# Mutations in a nanobody designed against 3-hydroxyanthranilic acid dioxygenase

The nanobody covers a patch of strands and loops on 3-hydroxyanthranilic acid dioxygenase from Haploplasma, where acidic and basic side chains lie among tyrosines and aliphatic residues. All structures and effects on binding described here come from computation, not experiment.

Target sequence: MKLIETYEYNNEGYLKLFSYKEWRIAMLNYIDELDINNINHVEAHQETDEVFVLLEGKCQMILYCSERSEFEIVNLEKNKIYNIPSGVYHNHTLSNDAKVLIVEQENTDSLNSIRKYFTTEEKQKLYEIWRIKNEV

Starting nanobody: QVQLVESGGGLVQAGGSLRLSCAASGIIFRLFHMAWYRQDPGKQRALVARISTNGGTYYDDSVKGRFTISRDNAKNTVHLQMNSLKPEDTAVYYCNADSALNPDEYWGQGTQVTVSS

The two are predicted to dock like this:
């Protein structure tokens, strides 16, 4: 039995790395579908919080408040831990060199998650907020 | 409906070769990491090889240099070329599809590989 296990992922997109009991560690790297122009929905997980830790590059968390019909963008910072509570609509856009660690419940998938697809107006509003956030 | 259908398993003598194939339907294949897992009786499935959406590969140390994973996005297939087979390679092999965008995951029914000494 190894005393320490090592996991690494350097390819594109999301990959589950390992699970223990109720929780799972995954890596999220860039894939073209995570470019801002390709983001067309947000998703809420009904049975888990979702933890994000930025390891490299840049990651912008896209949050949607359904009560106010409003978006918020949060730039993740290294050395901070971000928790998205269960039921909060979110997505993310990444720089090409981004690496993000994710912790979530092991059984999380599309069956216990709800997607909200953007209207044309919502997509335009998100892009304008994103553009302003990235002009500096 | 997602389906992953394995083929190419069977009985082979030690030192021989097999080529496993997995045909996928019901997914956008290019957006899935594809993998082969093995399962021994009473144990959990263990990763044997993975090929990412962009072609990056991973192999378990026990199969490096003997097994080769490949994918054909035009045909929605993934293959495992198994060379220099050993009796310890005997197991049920499962095709796995793991989304690159979310945690969605699908499994095939499995194919038996038996390597006689």
């Amino acid at each position: 039995m190894k005393l320490i296990e090592t996991y690494e992922y350097n390819n594109e997109g999301y990959l589950k790395l390992f699970s223990y009991k109720e929780w799972r560690i995954a890596m999220l790297n860039y894939i073209d579908e995570l470019d801002i122009n390709n983001i067309n929905h947000v998703e809420a997980h009904q049975e888990t919080d979702e933890v994000f830790v930025l390891l490299e590059g840049k990651c912008q968390m896209i949050l949607y408040c359904s009560e106010r019909s409003e978006f918020e963008i949060v730039n993740l910072e290294k050395n901070k831990i971000y928790n998205i509570p269960s039921g909060v609509y979110h997505n993310h856009t990444l720089s090409n060199d981004a690496k993000v660690l994710i912790v979530e419940q092991e059984n999380t998938d599309s069956l216990n998650s709800i997607r909200k697809y953007f209207t044309t107006e919502e997509k335009q509003k998100l892009y304008e907020i994103w553009r302003i956030k990235n002009e500096v | 409906q997602v389906q992953l259908v394995e083929s190419g398993g069977g009985l082979v003598q030690a030192g021989g070769s097999l080529r496993l194939s997995c045909a996928a339907s019901g997914i956008i294949f290019r957006l899935f990491h594809m993998a082969w897992y093995r399962q021994d009786p009473g144990k959990q499935r263990a990763l044997v090889a993975r090929i990412s959406t962009n072609g990056g590969t991973y192999y378990d140390d026990s199969v490096k240099g003997r097994f080769t994973i490949s994918r054909d996005n035009a045909k929605n297939t993934v293959h495992l070329q198994m060379n220099s087979l050993k009796p310890e390679d005997t197991a049920v092999y499962y095709c796995n599809a793991d989304s690159a965008l979310n945690p969605d995951e699908y499994w095939g029914q499995g194919t038996q590989v038996t390597v006689s000494s």

Residues are numbered sequentially along each chain, not by an antibody scheme. The binder's CDR1 and CDR2 meet the target around Tyr9 to Leu15 and at Glu33, while CDR3 reaches Tyr14, Lys16, Arg24, Ile31, Glu33 and the loop from Thr108 to Ser110. Each step mutates the baseline, the best design so far, and is compared with it.

## 1. L31R

L31R, in CDR1, is predicted to leave binding about the same. Leucine rests against the target's Glu33, whereas arginine forms salt bridges with Glu12 and Glu33 and touches Ile31. The binder's Ser52 and Asn54 gain hydrogen bonds to the target's Asn11, but its Arg30 loses the salt bridge to Glu33 and Asn54 leaves Glu12. Gains and losses may cancel, and the baseline stays.

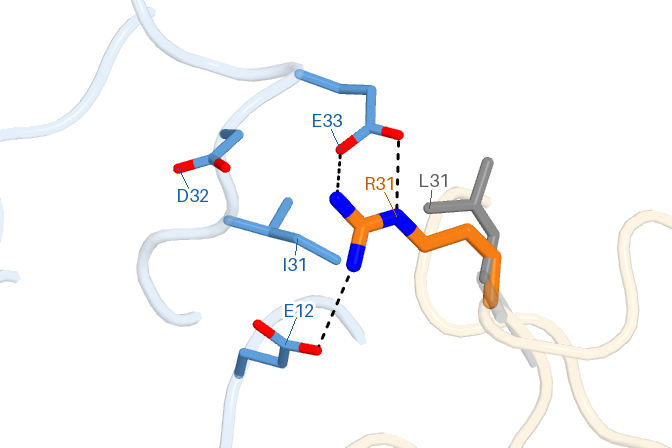
L31R beside the target's Glu12, Ile31 and Glu33, with the old side chain gray, the new one orange and target residues blue. In every panel, a dashed line is a polar contact in that particular model; only those that persist from model to model count as bonds in the text.

## 2. L101R

With L101R in CDR3, the nanobody is predicted to bind much worse. Leu101 lies against the target's Ile31 and Glu33, and the arginine variant cannot be placed reliably on the target. A long, charged side chain may be a poor substitute for compact nonpolar contact, even near a glutamate. Leucine is kept.

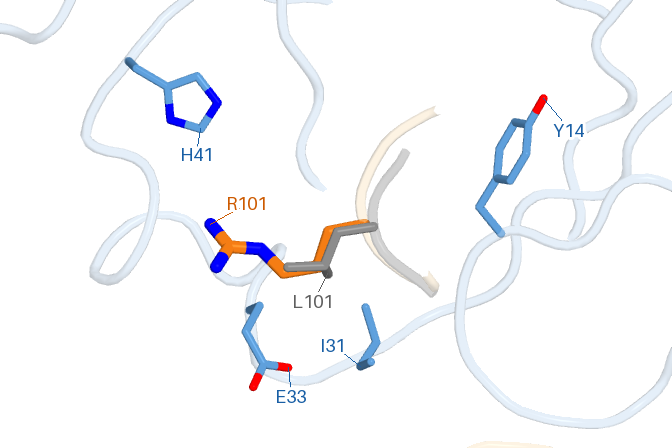
L101R with the target's Tyr14, Ile31, Glu33 and His41.

## 3. E105Y

The CDR3 mutation E105Y is predicted to bind worse and is dropped. Glutamate pairs with the target's Lys16, while tyrosine finds no lasting partner. The binder's Asp98 also loses its salt bridge to Lys16, so this lysine is probably left short of compensating negative charge.

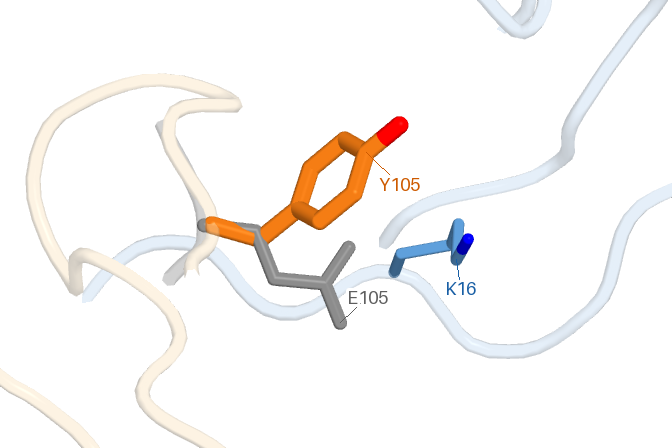
E105Y and the target's Lys16.

## 4. D104S

D104S, also in CDR3, is predicted to bind much worse. Although Asp104 sits near the like-charged Asp109 of the target, it hydrogen-bonds to the backbone and side chain of Ser110, which the shorter serine only grazes. The binder's Asp98 and Pro103 lose their bonds to the target's Lys16 as well. Anchoring the loop apparently outweighs any repulsion, and aspartate stays.

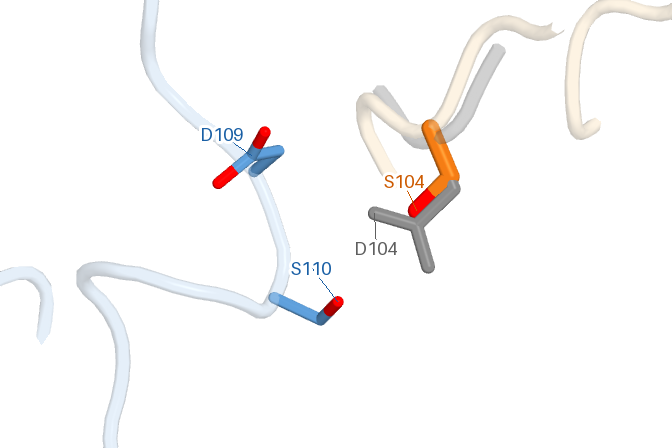
D104S next to the target's Asp109 and Ser110.

## 5. L31F and G56R

Together, L31F in CDR1 and G56R in CDR2 are predicted to bind much worse. In the baseline, Leu31 contacts the target's Glu33 and Gly56 skims Asn11. Both replacements add bulk, but the variant has no dependable modelled position and the effect cannot be assigned to either. Neither is kept.

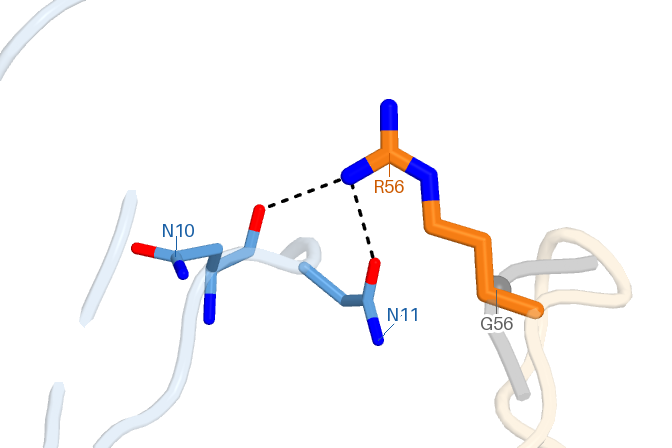
G56R near the target's Asn10 and Asn11.

## 6. S52F

S52F, in CDR2, is predicted to bind better. Serine touches only the target's Asn11, while phenylalanine lies against both Asn11 and Tyr9. The ring plausibly covers surface that serine cannot reach, and the gain comes despite the binder's Asp98 losing its salt bridge to the target's Lys16. This design becomes the baseline.

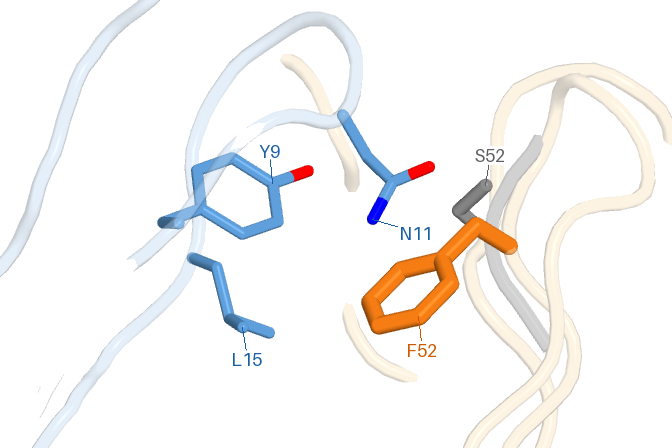
S52F with the target's Tyr9, Asn11 and Leu15.

## 7. N102S

Predicted binding is essentially unchanged by N102S in CDR3. Asparagine and serine both make only glancing contact with the target's Tyr14 and Arg115. The binder's Asp98 regains its salt bridge to the target's Lys16, while Pro103 comes away from Arg24. The baseline remains the S52F design.

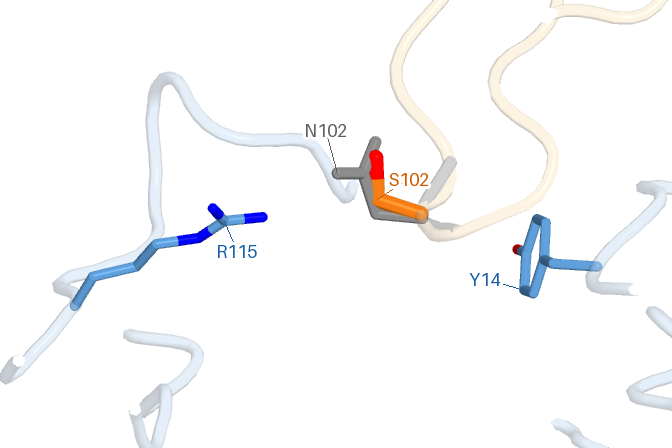
N102S near the target's Tyr14 and Arg115.

## 8. L31R

Made now alongside Phe52, L31R is again predicted to bind about as well as the baseline. Arginine reaches the target's Glu12, Glu33 and Ile31 as before, and the binder's Arg30 again gives up Glu33. The binder's Asn54 and Pro103 also lose contact with Glu12 and Arg24, respectively. The new arginine seems to take over its neighbour's role, and it is not adopted.

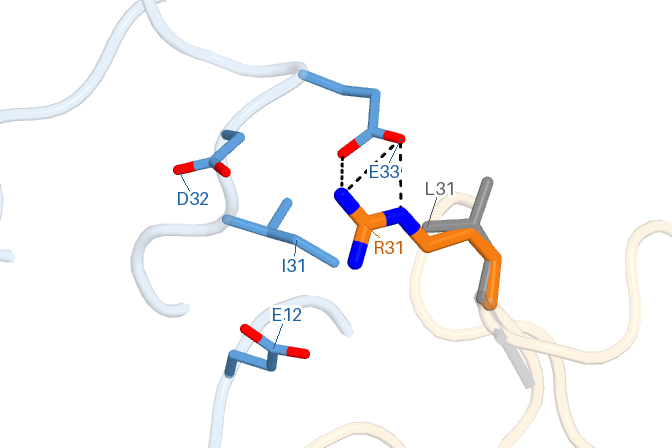
L31R with the target's Glu12, Ile31, Asp32 and Glu33.

## 9. N102M

N102M makes no appreciable difference to predicted binding. The longer methionine settles against the target's Ser110 and Arg115, where asparagine only brushes Tyr14 and Arg115. Nonpolar contact with this polar edge may be worth little, and the baseline stands.

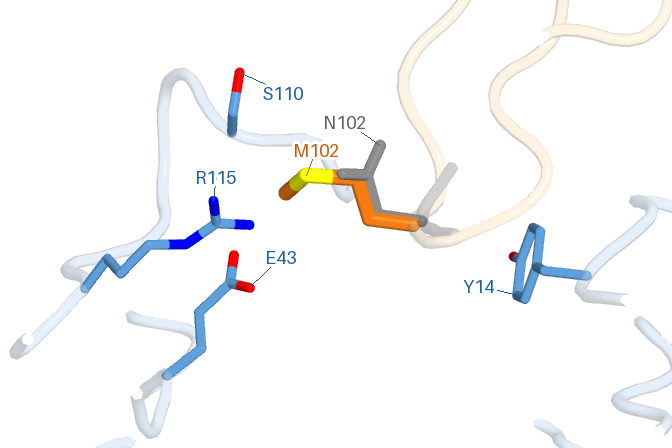
N102M among the target's Tyr14, Glu43, Ser110 and Arg115.

## 10. H33D

H33D, in CDR1, is predicted to bind much worse. The binder's histidine hydrogen-bonds to the target's Tyr9 and to the backbone of Tyr14, and with aspartate no trustworthy complex emerges. Aspartate is shorter and brings negative charge near the target's Glu12, either of which could upset this arrangement. Histidine is retained.

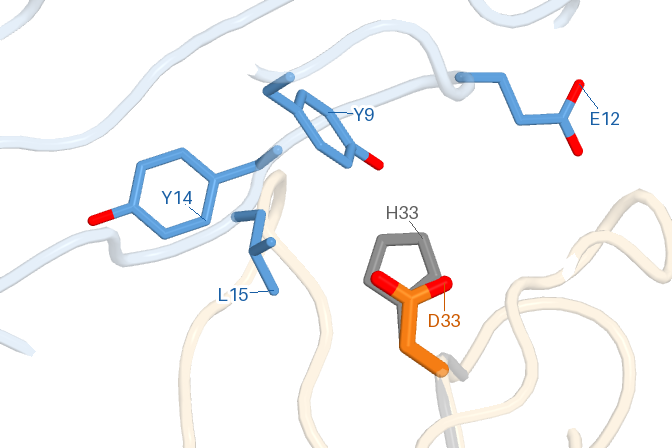
H33D laid onto the baseline's pose, with the target's Tyr9, Glu12, Tyr14 and Leu15.

## 11. L101Y

The L101Y variant is predicted to bind worse and is set aside. Tyrosine keeps leucine's contact with the target's Glu33 but trades Ile31 for Leu34 and His41. Meanwhile the binder's Asn54 loses the target's Glu12, and Pro103 loses Arg24. Accommodating the ring may shift the binder at the expense of its fit elsewhere.

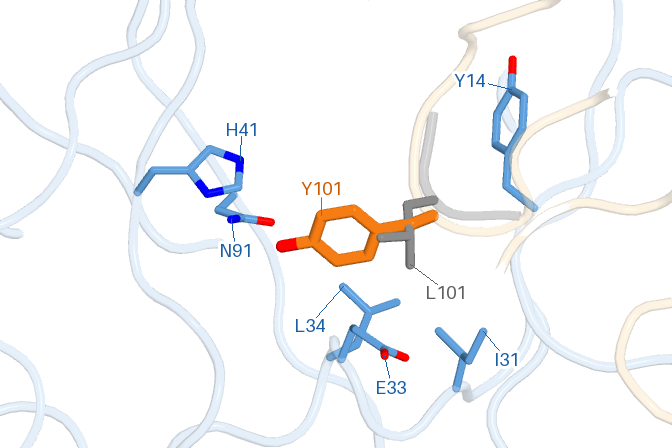
L101Y with the target's Tyr14, Ile31, Glu33, Leu34 and His41.

## 12. R30I and S99G

R30I in CDR1 and S99G in CDR3 are jointly predicted to bind about the same. Isoleucine forfeits the salt bridge to the target's Glu33, and glycine, like serine, hardly meets Tyr14. The binder's Asn54 gains a backbone hydrogen bond to Glu12, Leu101 reaches Leu34, and Asn102 hydrogen-bonds to Arg115, while Pro103 leaves Arg24 and Thr108. These changes may offset one another, and the pair is not carried forward.

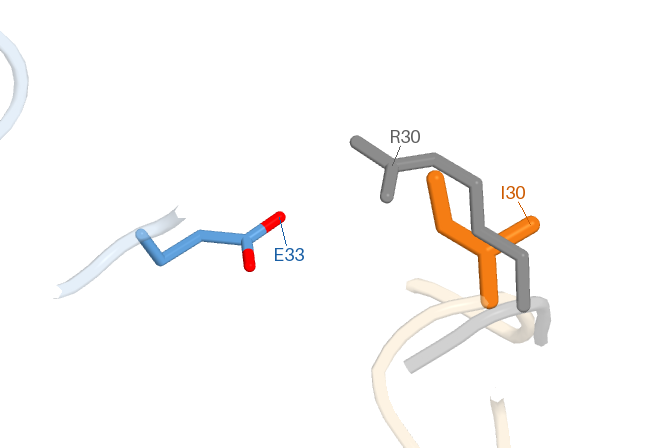
R30I and the target's Glu33.

## 13. N102D

With N102D, predicted binding stays level with the baseline. Aspartate turns a faint contact with the target's Arg115 into a salt bridge, but an ion pair at the rim may barely repay the cost of displacing water. Asparagine stays.

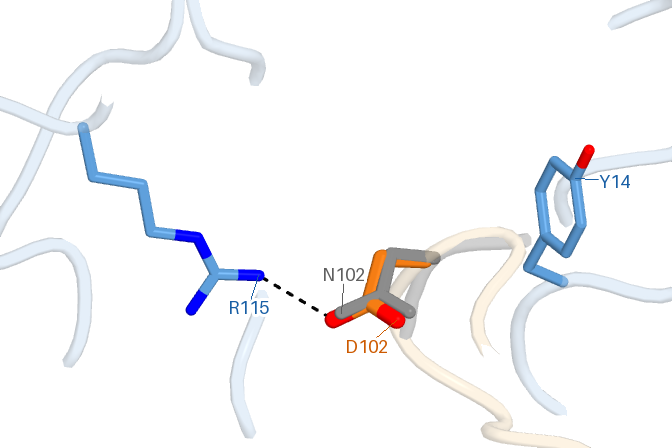
N102D beside the target's Tyr14 and Arg115.

## 14. G56A and L101F

The combination of G56A and L101F is predicted to bind worse. Alanine, like glycine, only skims the target's Asn11. Phenylalanine loses leucine's hold on Ile31 and Glu33 and merely grazes Tyr14, while the binder's Pro103 leaves Arg24. The contacts and step 11 suggest position 101 as the cause, though the mutations are not separated. Both are discarded.

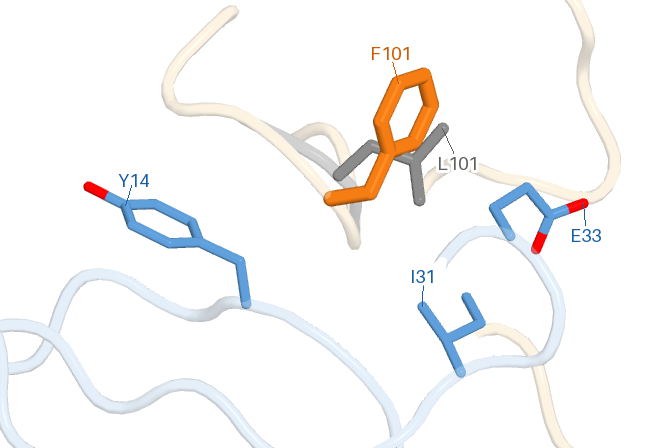
L101F with the target's Tyr14, Ile31 and Glu33.

## 15. S99W and L101N

S99W with L101N is predicted to bind much worse, and the baseline is unchanged. A bulky ring replaces a serine lying just off the target's Tyr14, and a polar amide replaces the leucine against Ile31 and Glu33. Either could disturb CDR3, but the modelled complex is too uncertain to show how.

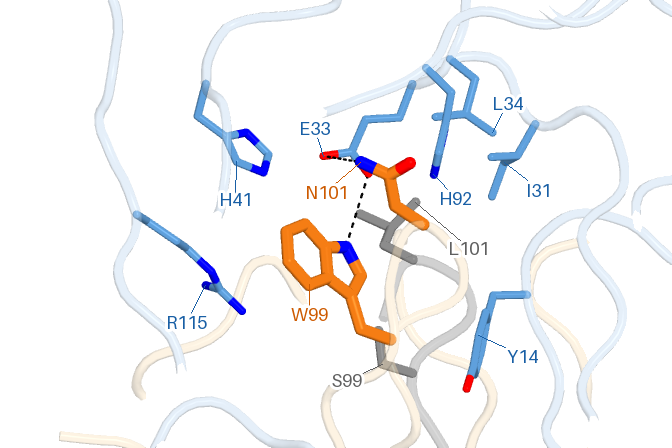
L101N and S99W with target residues including Tyr14, Ile31, Glu33 and Arg115.

## 16. T53H

T53H, in CDR2, is predicted to bind worse. Histidine preserves threonine's hydrogen bond and close contact with the target's Glu12 and also reaches Ile31, although the binder's Asn54 loses Glu12. These contacts do not clearly explain the decline. Threonine remains.

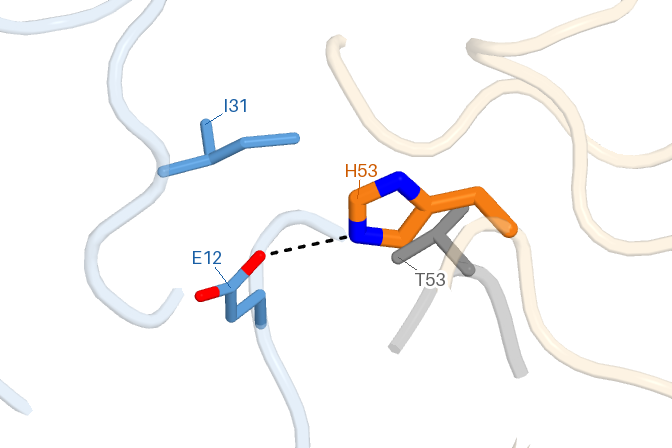
T53H beside the target's Glu12 and Ile31.

## 17. R30Y and L31F

The CDR1 pair R30Y and L31F is predicted to bind much worse and is not kept. Tyrosine loses the salt bridge to the target's Glu33, while phenylalanine touches Glu33 as leucine does. The binder's Asn54 and Pro103 also part from Glu12 and Arg24. Because step 12 loses the same salt bridge without net cost, aromatic bulk may be the problem. L31F also appears in step 5 but is never tested alone.

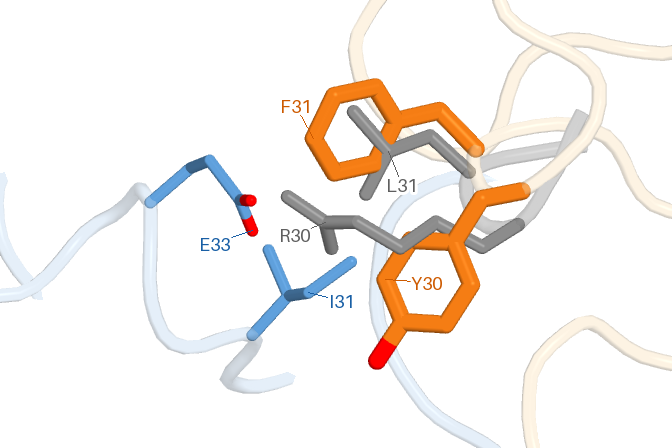
L31F and R30Y with the target's Ile31 and Glu33.

## 18. N102S and P103G

N102S and P103G, adjacent in CDR3, are together predicted to bind better. Ser102 only brushes the target's Tyr14. Gly103 gives up proline's contacts with Tyr14, Arg24 and Thr108 but keeps the backbone hydrogen bond to Lys16. The binder's Asp98 regains its salt bridge to Lys16, and Leu101 leaves Ile31.

N102S alone restores the same salt bridge without a predicted gain in step 7, which points to P103G, alone or in concert with the serine. The contacts offer no clear reason, although glycine's flexibility may let the loop sit with less strain. Both mutations enter the baseline.

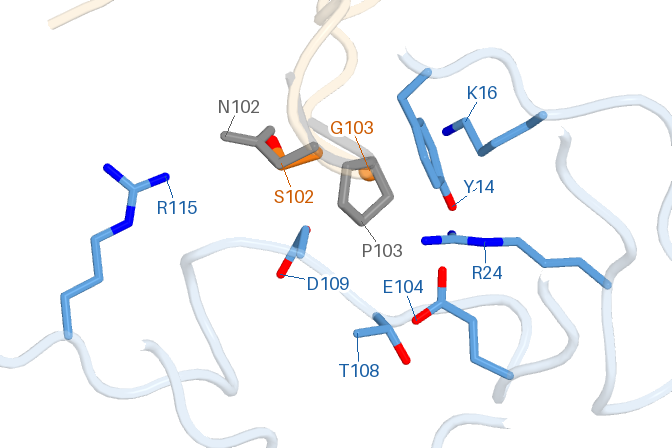
P103G and N102S with target residues including Tyr14, Lys16, Arg24 and Thr108.

## The resulting design

The best design carries S52F, N102S and P103G. It is predicted to bind much better than the starting nanobody, and its interface is modelled with confidence.

Final sequence: QVQLVESGGGLVQAGGSLRLSCAASGIIFRLFHMAWYRQDPGKQRALVARIFTNGGTYYDDSVKGRFTISRDNAKNTVHLQMNSLKPEDTAVYYCNADSALSGDEYWGQGTQVTVSS

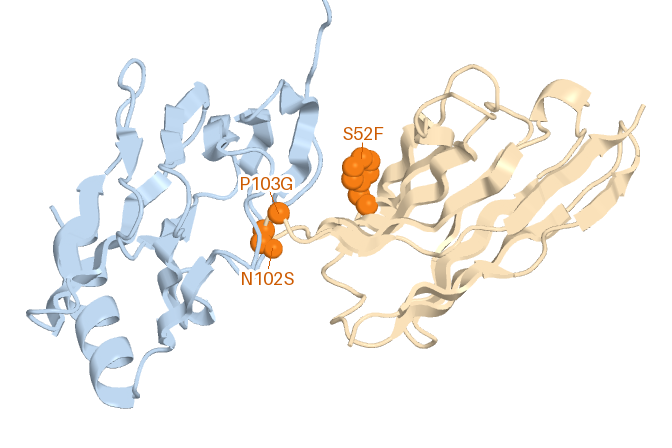
The whole final complex, with the target pale blue, the binder pale orange and side chains that differ from the start as orange spheres.

## What this target wants from a binder

Around the target's Tyr9 to Tyr14, the predictions favor an aromatic ring at binder position 52 against Tyr9 and Asn11, histidine at 33 bonding to Tyr9 and the Tyr14 backbone, and threonine over histidine at 53 beside Glu12. In CDR3 they favor Glu105 paired with the target's Lys16, supported by Asp98, and Asp104 bonded to Ser110 despite the nearby Asp109. The backbone of binder residues 100 and 103 ties the loop to Tyr14 and Lys16, with glycine preferred at 103 when serine precedes it.

Beside the target's Glu33, leucine is the favored residue at binder position 101, where every aromatic, basic or polar replacement tried belongs to a design predicted to bind worse. The predictions also argue against aspartate at binder position 33, against removing the acids at 104 and 105 and, less certainly, against aromatic rings at 30 and 31. Added salt bridges from position 31 or 102 bring no net predicted gain.